A nanobody against an Amycolatopsis kinase, one round at a time

The surface this nanobody covers has three parts: an acidic loop near the start of the chain, a helical stretch of leucines and alanines, and a strand that mixes hydrophobic and charged side chains. It belongs to a serine/threonine protein kinase from Amycolatopsis, and the sequence used may be just one domain. Every structure and outcome here comes from computational prediction of the complex, with nothing measured.

Target sequence: MENRTVYRAEDGEHVGYVVPAPDTRWQALTVFGYPLGGPAAFDDSVALLEAEGLAVLAERWSVKHGEDWVTCRLVETSPEAVVVQINDFGAEDFGKNLRLERPGPDVLKRV

Starting nanobody: EVQLVESGGGLVQPGGSLRLSCAASGFRFSLFAFSWVRQAPGKGLEWIGRIDLYGDTYYNPSLKSLVTISRDNSKNTLYLQMNSLRAEDTATYYCAKERPFVADGENFDNFRYWGQGTTVTVSS

In silico complex, binder last:
């Protein structure tokens, strides 16, 4: 089974992907390949992306920077990478952009 | 259905000011970036500026001193304030919905939804 690209019906925007998971389930991924929710039925994972796939990108995130997690926001996405801007008011690199190639939850997480 | 409707155009004297509005519906306005673009009679499209979902603005350098873009997410509305208008600012003005985060190679092809435009005429 292959990955499936998901578009929102209302505006045609690319909102992410669903990929095969064990037990005939499907994992929703954001436009930069980040897991959204857990494995679920195909229709449920598609519905999650249509409902939340864009909104989640606009939320507050945190990125592992050295040994610490600092707050950030997303500024650019592509299938291979995401650029985040550190917006943690006490952070050493406040205002700096970091490019993350296919980050997982061990590097980038929702706040 | 995605809709963008510009308004506020009309006849204005040289040196005057005008505020254009773009009313949006059919999508979650607060999640998107938007651009203003204009087209003078017989000319190509000219990008005026962009406002992202965070409220940060970016302007065509040649127009930066003349325009201000803002948004009101509670009213699903974009604004373009224009000052010190000149005859060469006569054009049809469009708002365009774009993706919230620009990927490499982004250009006018990313503006899938455009309004019908509102016409501004600067004349004595």
């Amino acid at each position: 089974m292959e990955n499936r690209t998901v578009y929102r019906a209302e505006d045609g925007e690319h909102v992410g992907y669903v990929v095969p998971a064990p037990d005939t389930r499907w994992q929703a991924l954001t436009v930069f390949g980040y897991p959204l929710g857990g494995p679920a039925a195909f229709d449920d994972s598609v519905a999650l992306l249509e409902a939340e796939g864009l909104a989640v990108l606009a939320e507050r995130w945190s990125v592992k920077h050295g040994e610490d997690w600092v707050t950030c926001r997303l500024v650019e996405t592509s299938p291979e990478a995401v650029v985040v801007q550190i917006n943690d008011f006490g952070a050493e690199d406040f205002g700096k952009n970091l490019r993350l190639e296919r980050p997982g939850p061990d590097v980038l997480k929702r706040v | 259905e995605v809709q963008l409707v510009e308004s506020g155009g009309g006849l204005v004297q040289p040196g005057g000011s005008l505020r254009l509005s773009c009313a949006a519906s059919g999508f979650r306005f607060s999640l998107f970036a938007f651009s203003w673009v204009r087209q003078a009679p017989g000319k190509g499209l000219e990008w005026i500026g962009r406002i992202d979902l965070y409220g940060d603005t970016y302007y065509n350098p040649s127009l930066k001193s003349l325009v201000t873009i803002s948004r009101d997410n509670s009213k699903n509305t974009l604004y373009l304030q224009m000052n010190s208008l000149r005859a060469e600012d006569t054009a049809t003005y469009y708002c365009a919905k774009e993706r919230p985060f620009v990927a490499d190679g982004e250009n006018f092809d990313n503006f899938r939804y455009w309004g019908q435009g509102t016409t501004v005429t600067v004349s004595s």

Both chains are numbered sequentially, with no antibody numbering scheme. At the outset, the binder's Lys97, Arg112 and Tyr113, all in CDR3, meet the acidic loop. Its Leu31 and Phe32 in CDR1 lie against the helical stretch, its Tyr54 in CDR2 meets the strand, and its Phe101 in CDR3 spans helix and strand. Each round mutates the best design so far.

Round 1 tries Asp56→Trp/Lys97→His, and predicted binding is sharply reduced. Lys97 had formed salt bridges with target Asp11 and Glu13, while Asp56 in CDR2 only grazed target Arg73. The variant cannot be placed reliably, so its contacts are unknown. Histidine is shorter than lysine and mostly neutral, which could cost the bridges, though the bulky tryptophan may contribute.

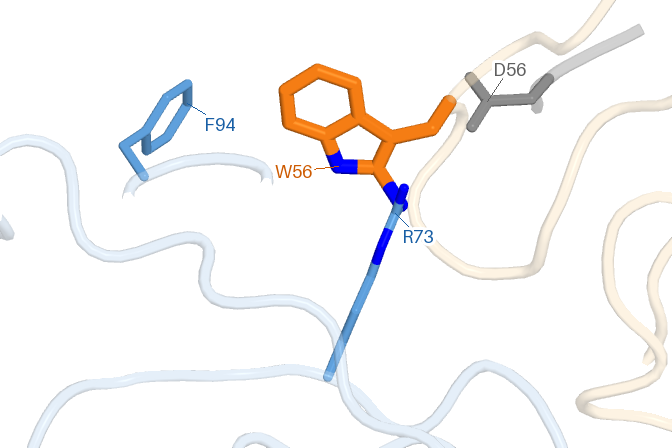
Asp56→Trp beside target Arg73 and Phe94, with the old side chain in gray, the new one in orange and target residues in blue. In every panel, a dashed line is a polar contact in that particular model; the text follows the consensus of the predictions, so the two can differ.

In round 2, Tyr58→Lys/Val102→Thr is predicted to improve binding, and both mutations are kept. Binder position 58 in CDR2 has no consistent contact before or after. In CDR3, threonine swaps a methyl of valine for a hydroxyl and brushes target Val75 as well as Glu76. Such faint contacts do not explain the gain.

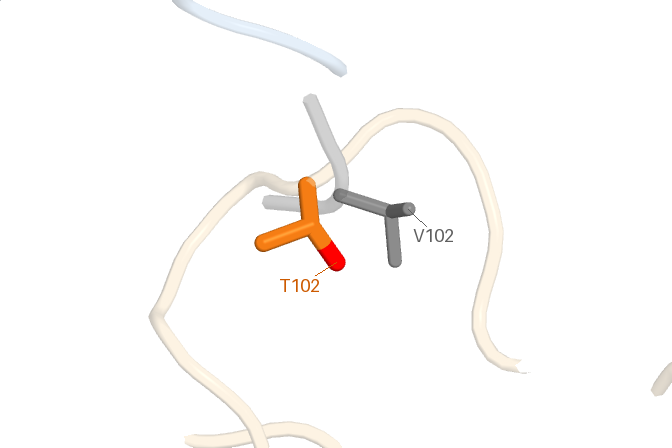
Val102→Thr, with no target residue near enough to draw.

Round 3, Leu31→Gly/Tyr54→Leu/Phe101→Asn, comes out far behind in the prediction. Leu31 had rested on target Leu54 and Ala55, and Tyr54 had lain against target Arg73 while hydrogen bonding to the Leu74 backbone. Phe101 had covered target Leu57, Ala58 and the strand from Leu74 to Thr77. Removing so much nonpolar surface plausibly explains why no dependable complex emerges, but the blame cannot be divided.

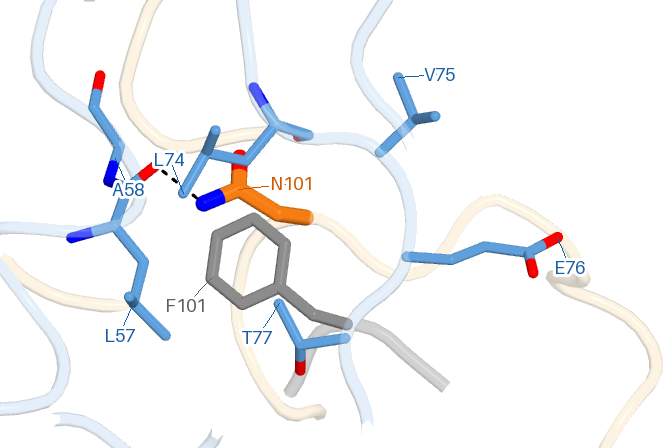
Phe101→Asn among target Leu57, Ala58 and Leu74 through Thr77.

With Ala33→Gly/Thr102→Gly in round 4, predicted binding falls steeply. Ala33 in CDR1 had no regular target partner, and Thr102 only skimmed target Val75 and Glu76, so lost contacts say little about why the variant has no clear placement. Glycine gives a backbone more freedom, and either mutation might loosen a loop.

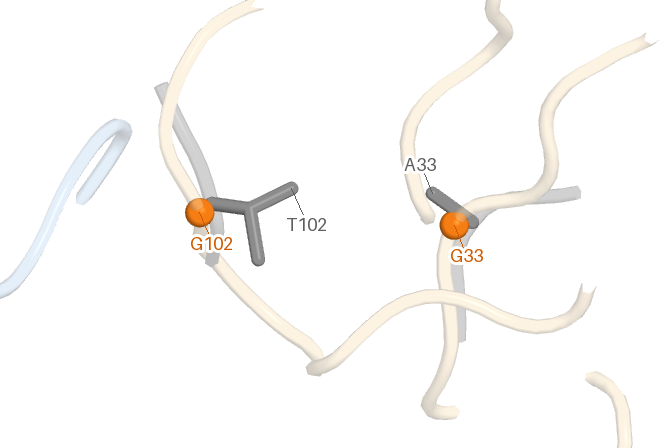
Thr102→Gly and Ala33→Gly, with no target residue in drawing range.

Round 5 makes the single mutation Lys97→Asn, which is predicted to impair binding severely. The model no longer settles on a binding arrangement. Asparagine is short and neutral, unable to reproduce the salt bridges to target Asp11 and Glu13. Together with round 1, this suggests that the acidic loop needs a positive charge on a long side chain here.

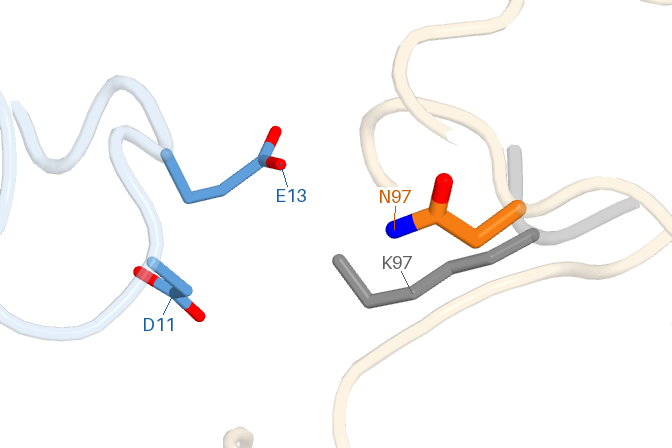
Lys97→Asn next to target Asp11 and Glu13.

Tyr113→Arg, in round 6, reduces predicted binding. The tyrosine had leaned on target Asp11 and hydrogen bonded to its backbone, whereas the arginine finds no lasting contact. Positive charge near an acidic loop is evidently not enough, and the ring's fit seems to matter more at this spot.

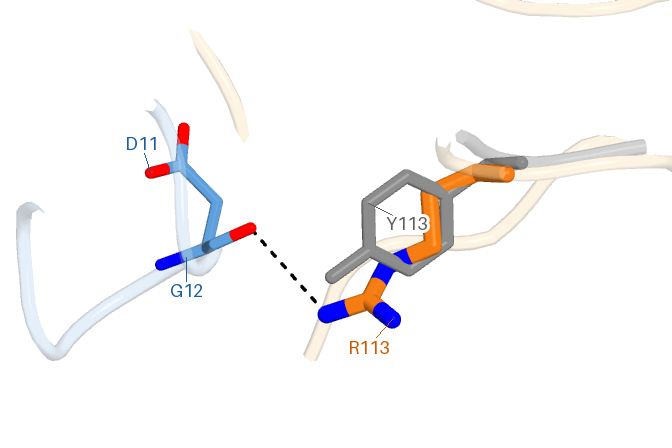
Tyr113→Arg with target Asp11 and Gly12.

Round 7 brings Gly26→Asn/Ala103→Ser/Asp109→Glu, which comes out ahead in the prediction, so all three carry forward. In CDR3, Ala103 had only grazed target Glu76, and the serine hydroxyl now hydrogen bonds to it. Asn26 in CDR1 loses glycine's faint contact with target Glu10, and binder position 109 in CDR3 has no steady partner either way. The new bond is the likeliest explanation, although the serine is not tested alone.

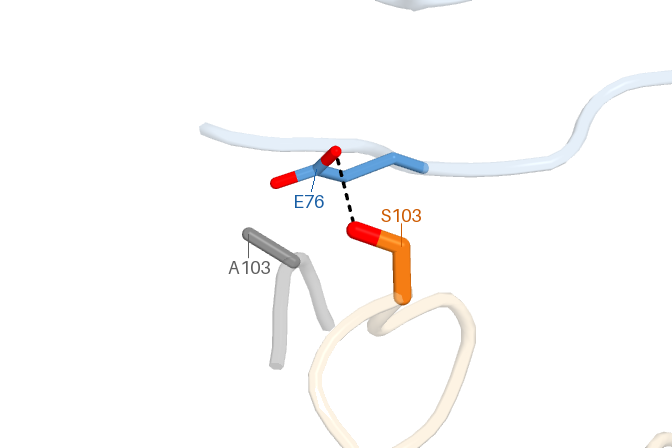
Ala103→Ser beside target Glu76.

Round 8 pairs Phe101→Leu/Arg112→Ile, and predicted binding is greatly reduced. In the best design so far, Arg112 forms a salt bridge with target Glu13, and Phe101 sits between helix and strand, its backbone hydrogen bonded to that of target Thr77. The variant has no trustworthy pose. Isoleucine removes the charge and leucine may underfill the ring's space, so either could be responsible.

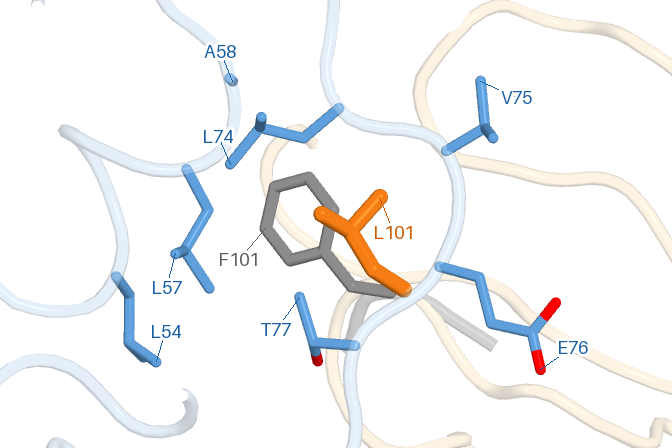
Phe101→Leu with target Leu54, Leu57, Ala58 and Leu74 through Thr77.

Arg28→Phe/Asp56→Gln/Arg112→His, in round 9, lands far behind in the prediction. Arg28 in CDR1 had been marginal, brushing target Glu10, Ala51 and Ala55. By this stage, however, the binder's Asp56 pairs with target Arg73, as its Arg112 does with target Glu13. Giving up complementary charges at both strand and loop may be why the complex becomes uncertain.

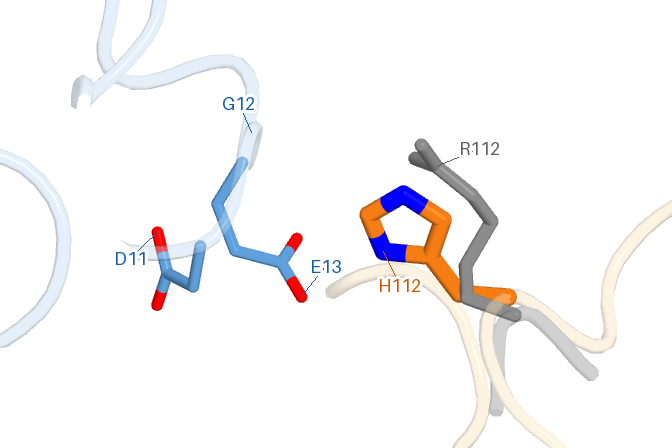
Arg112→His near target Asp11, Gly12 and Glu13.

In round 10, Leu31→Lys/Ser103→Lys/Arg112→Lys is predicted to impair binding heavily. With no reliable new structure, only the old contacts offer clues. Lys31 puts a charge where leucine met the nonpolar target Leu54 and Ala55, Lys103 replaces the small hydroxyl bonded to target Glu76, and Lys112 changes the group offered to target Glu13. Any of these could hurt.

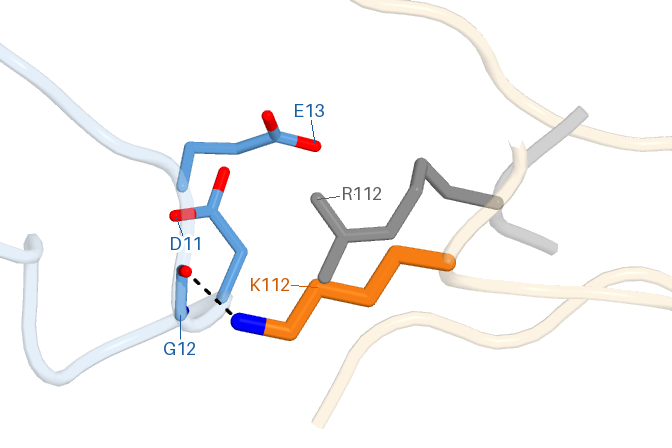
Arg112→Lys alongside target Asp11, Gly12 and Glu13.

Round 11 tests Phe32→Tyr/Ser103→Gly/Arg112→Lys and comes out behind in the prediction. Tyr32 stays against target Glu13 and gains hydrogen bonds to it and to Arg8, but loses phenylalanine's packing on target Leu54. Gly103 gives up the bond to target Glu76, and Lys112 merely skims the acidic loop, without arginine's salt bridge. Elsewhere, binder Val2 stops packing against target Asp11, as does binder Phe101 against target Ala58. The new bonds apparently do not cover these losses.

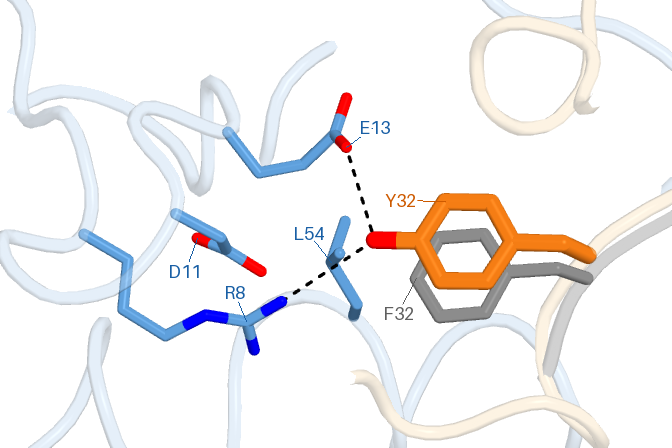
Phe32→Tyr among target Arg8, Asp11, Glu13 and Leu54.

Round 12 restores a starting residue with Thr102→Val, and predicted binding drops sharply. Thr102 had only a glancing contact with target Val75, so contacts do not explain why the variant cannot be placed, especially as the starting design could be. The two side chains are similar in size, which suggests that the hydroxyl matters, perhaps for the shape of CDR3.

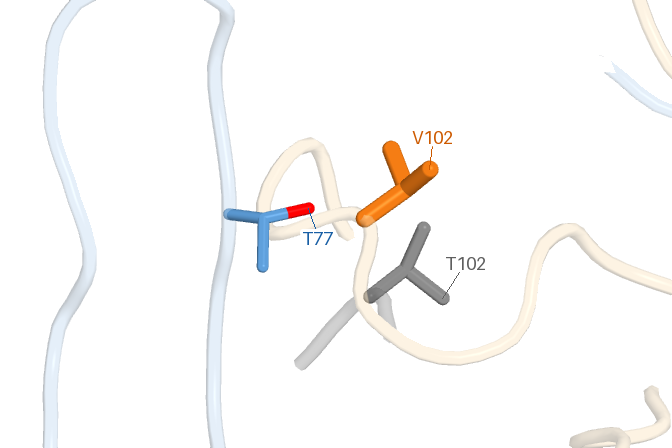
Thr102→Val near target Thr77.

For Phe32→Arg/Thr102→Ile, in round 13, predicted binding is much reduced. Phe32 had nestled against target Glu13 and Leu54, and no convincing complex shows what arginine does instead. It may suit the leucine poorly, while isoleucine, like valine, removes the hydroxyl at binder position 102.

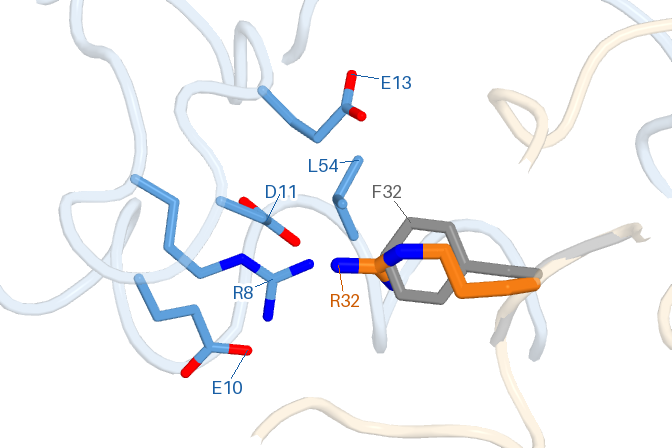
Phe32→Arg laid onto the earlier design's pose, with target Arg8, Glu10, Asp11, Glu13 and Leu54.

Round 14 combines Phe27→Trp/Leu31→Tyr/Phe101→Leu and finishes far behind in the prediction. Phe27 in CDR1 had scarcely reached target Glu10, but the binder's Leu31 and Phe101 had both packed against the helical stretch. The variant's position is unresolved. All three replacements remain largely hydrophobic, so size and shape probably count as well.

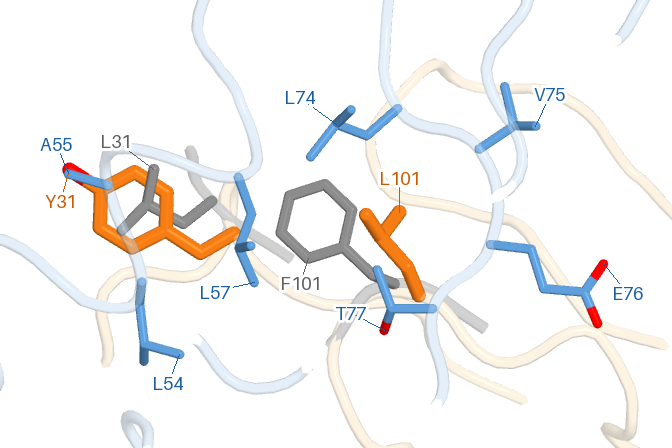
Phe101→Leu and Leu31→Tyr with target Leu54, Ala55, Leu57 and Leu74 through Thr77.

Round 15 takes Ala33→Gly alone, and predicted binding is improved, so the glycine stays. Neither residue makes a consistent target contact, leaving the gain unexplained, though a small adjustment of CDR1 is possible. The result points to Thr102→Gly as the trouble in round 4, with the caution that the surrounding design has since changed.

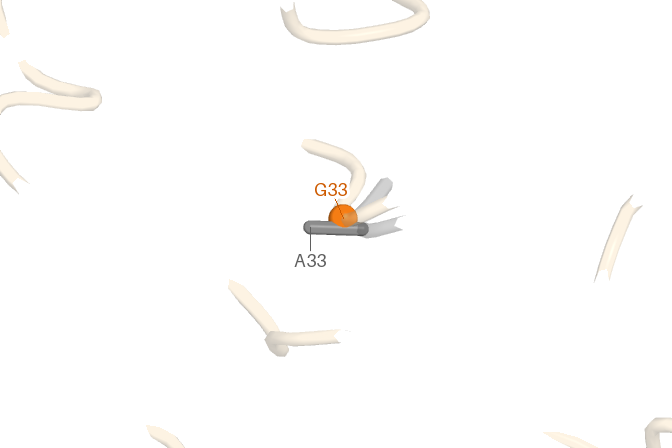
Ala33→Gly, with no target residue close enough to show.

In round 16, Arg28→Lys leaves predicted binding essentially unchanged, and arginine is retained. It lightly touches target Arg8, Glu10, Ala51 and Ala55, while lysine grazes only Arg8. This fits a peripheral position that tolerates a swap between like charges.

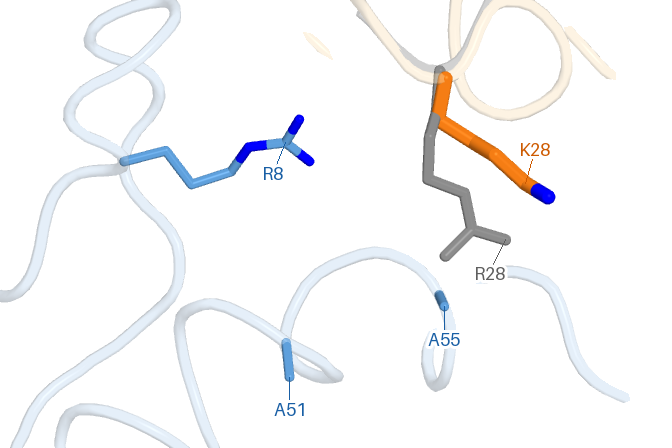
Arg28→Lys with target Arg8, Ala51 and Ala55.

The best design overall is the one from round 15, carrying Gly26→Asn/Ala33→Gly/Tyr58→Lys/Val102→Thr/Ala103→Ser/Asp109→Glu. It comes out far ahead of the start in the prediction, and its interface is modelled with moderate confidence.

Final nanobody: EVQLVESGGGLVQPGGSLRLSCAASNFRFSLFGFSWVRQAPGKGLEWIGRIDLYGDTKYNPSLKSLVTISRDNSKNTLYLQMNSLRAEDTATYYCAKERPFTSDGENFENFRYWGQGTTVTVSS

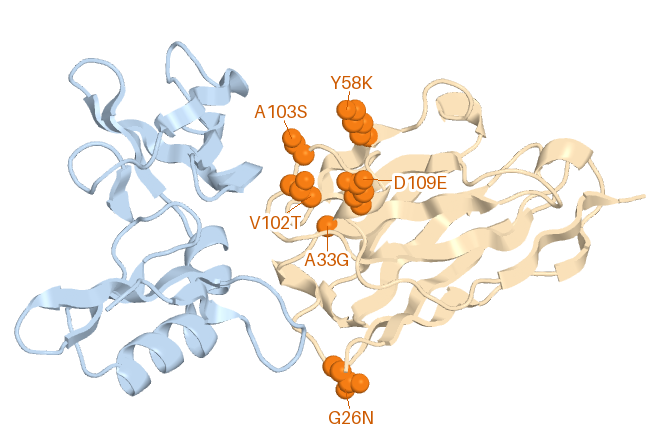
The whole final complex, with the target in pale blue, the binder in pale orange and side chains that differ from the start as orange spheres.

At the target's acidic loop, the predictions favor well-placed charge and hydrogen bonds to the backbone. The binder's Lys97 forms a salt bridge with target Glu13, and its Tyr113 bonds to the backbone of target Asp11, with single mutations supporting both choices. Its Arg112 bonds to the backbone of target Gly12 and looks worth keeping, though it is only ever changed alongside other residues.

Across the helix and strand, they favor fitted hydrophobic side chains: binder Leu31 and Phe32 against target Leu54, binder Tyr54 against target Arg73 and Leu74, and binder Phe101 spanning both elements. Small polar partners complete the surface, with binder Asp56 meeting target Arg73 and binder Ser103 meeting target Glu76. These preferences rest on contacts and combined mutations, whereas the binder's Thr102 and Gly33 each have direct support despite little or no contact.

The predictions argue against neutralizing the binder's Lys97, making its position 102 purely hydrophobic, or replacing its Tyr113 with arginine, and more tentatively against shrinking its Phe101. Even beside an acidic loop, they favor a positive charge only where its reach and shape suit a particular partner.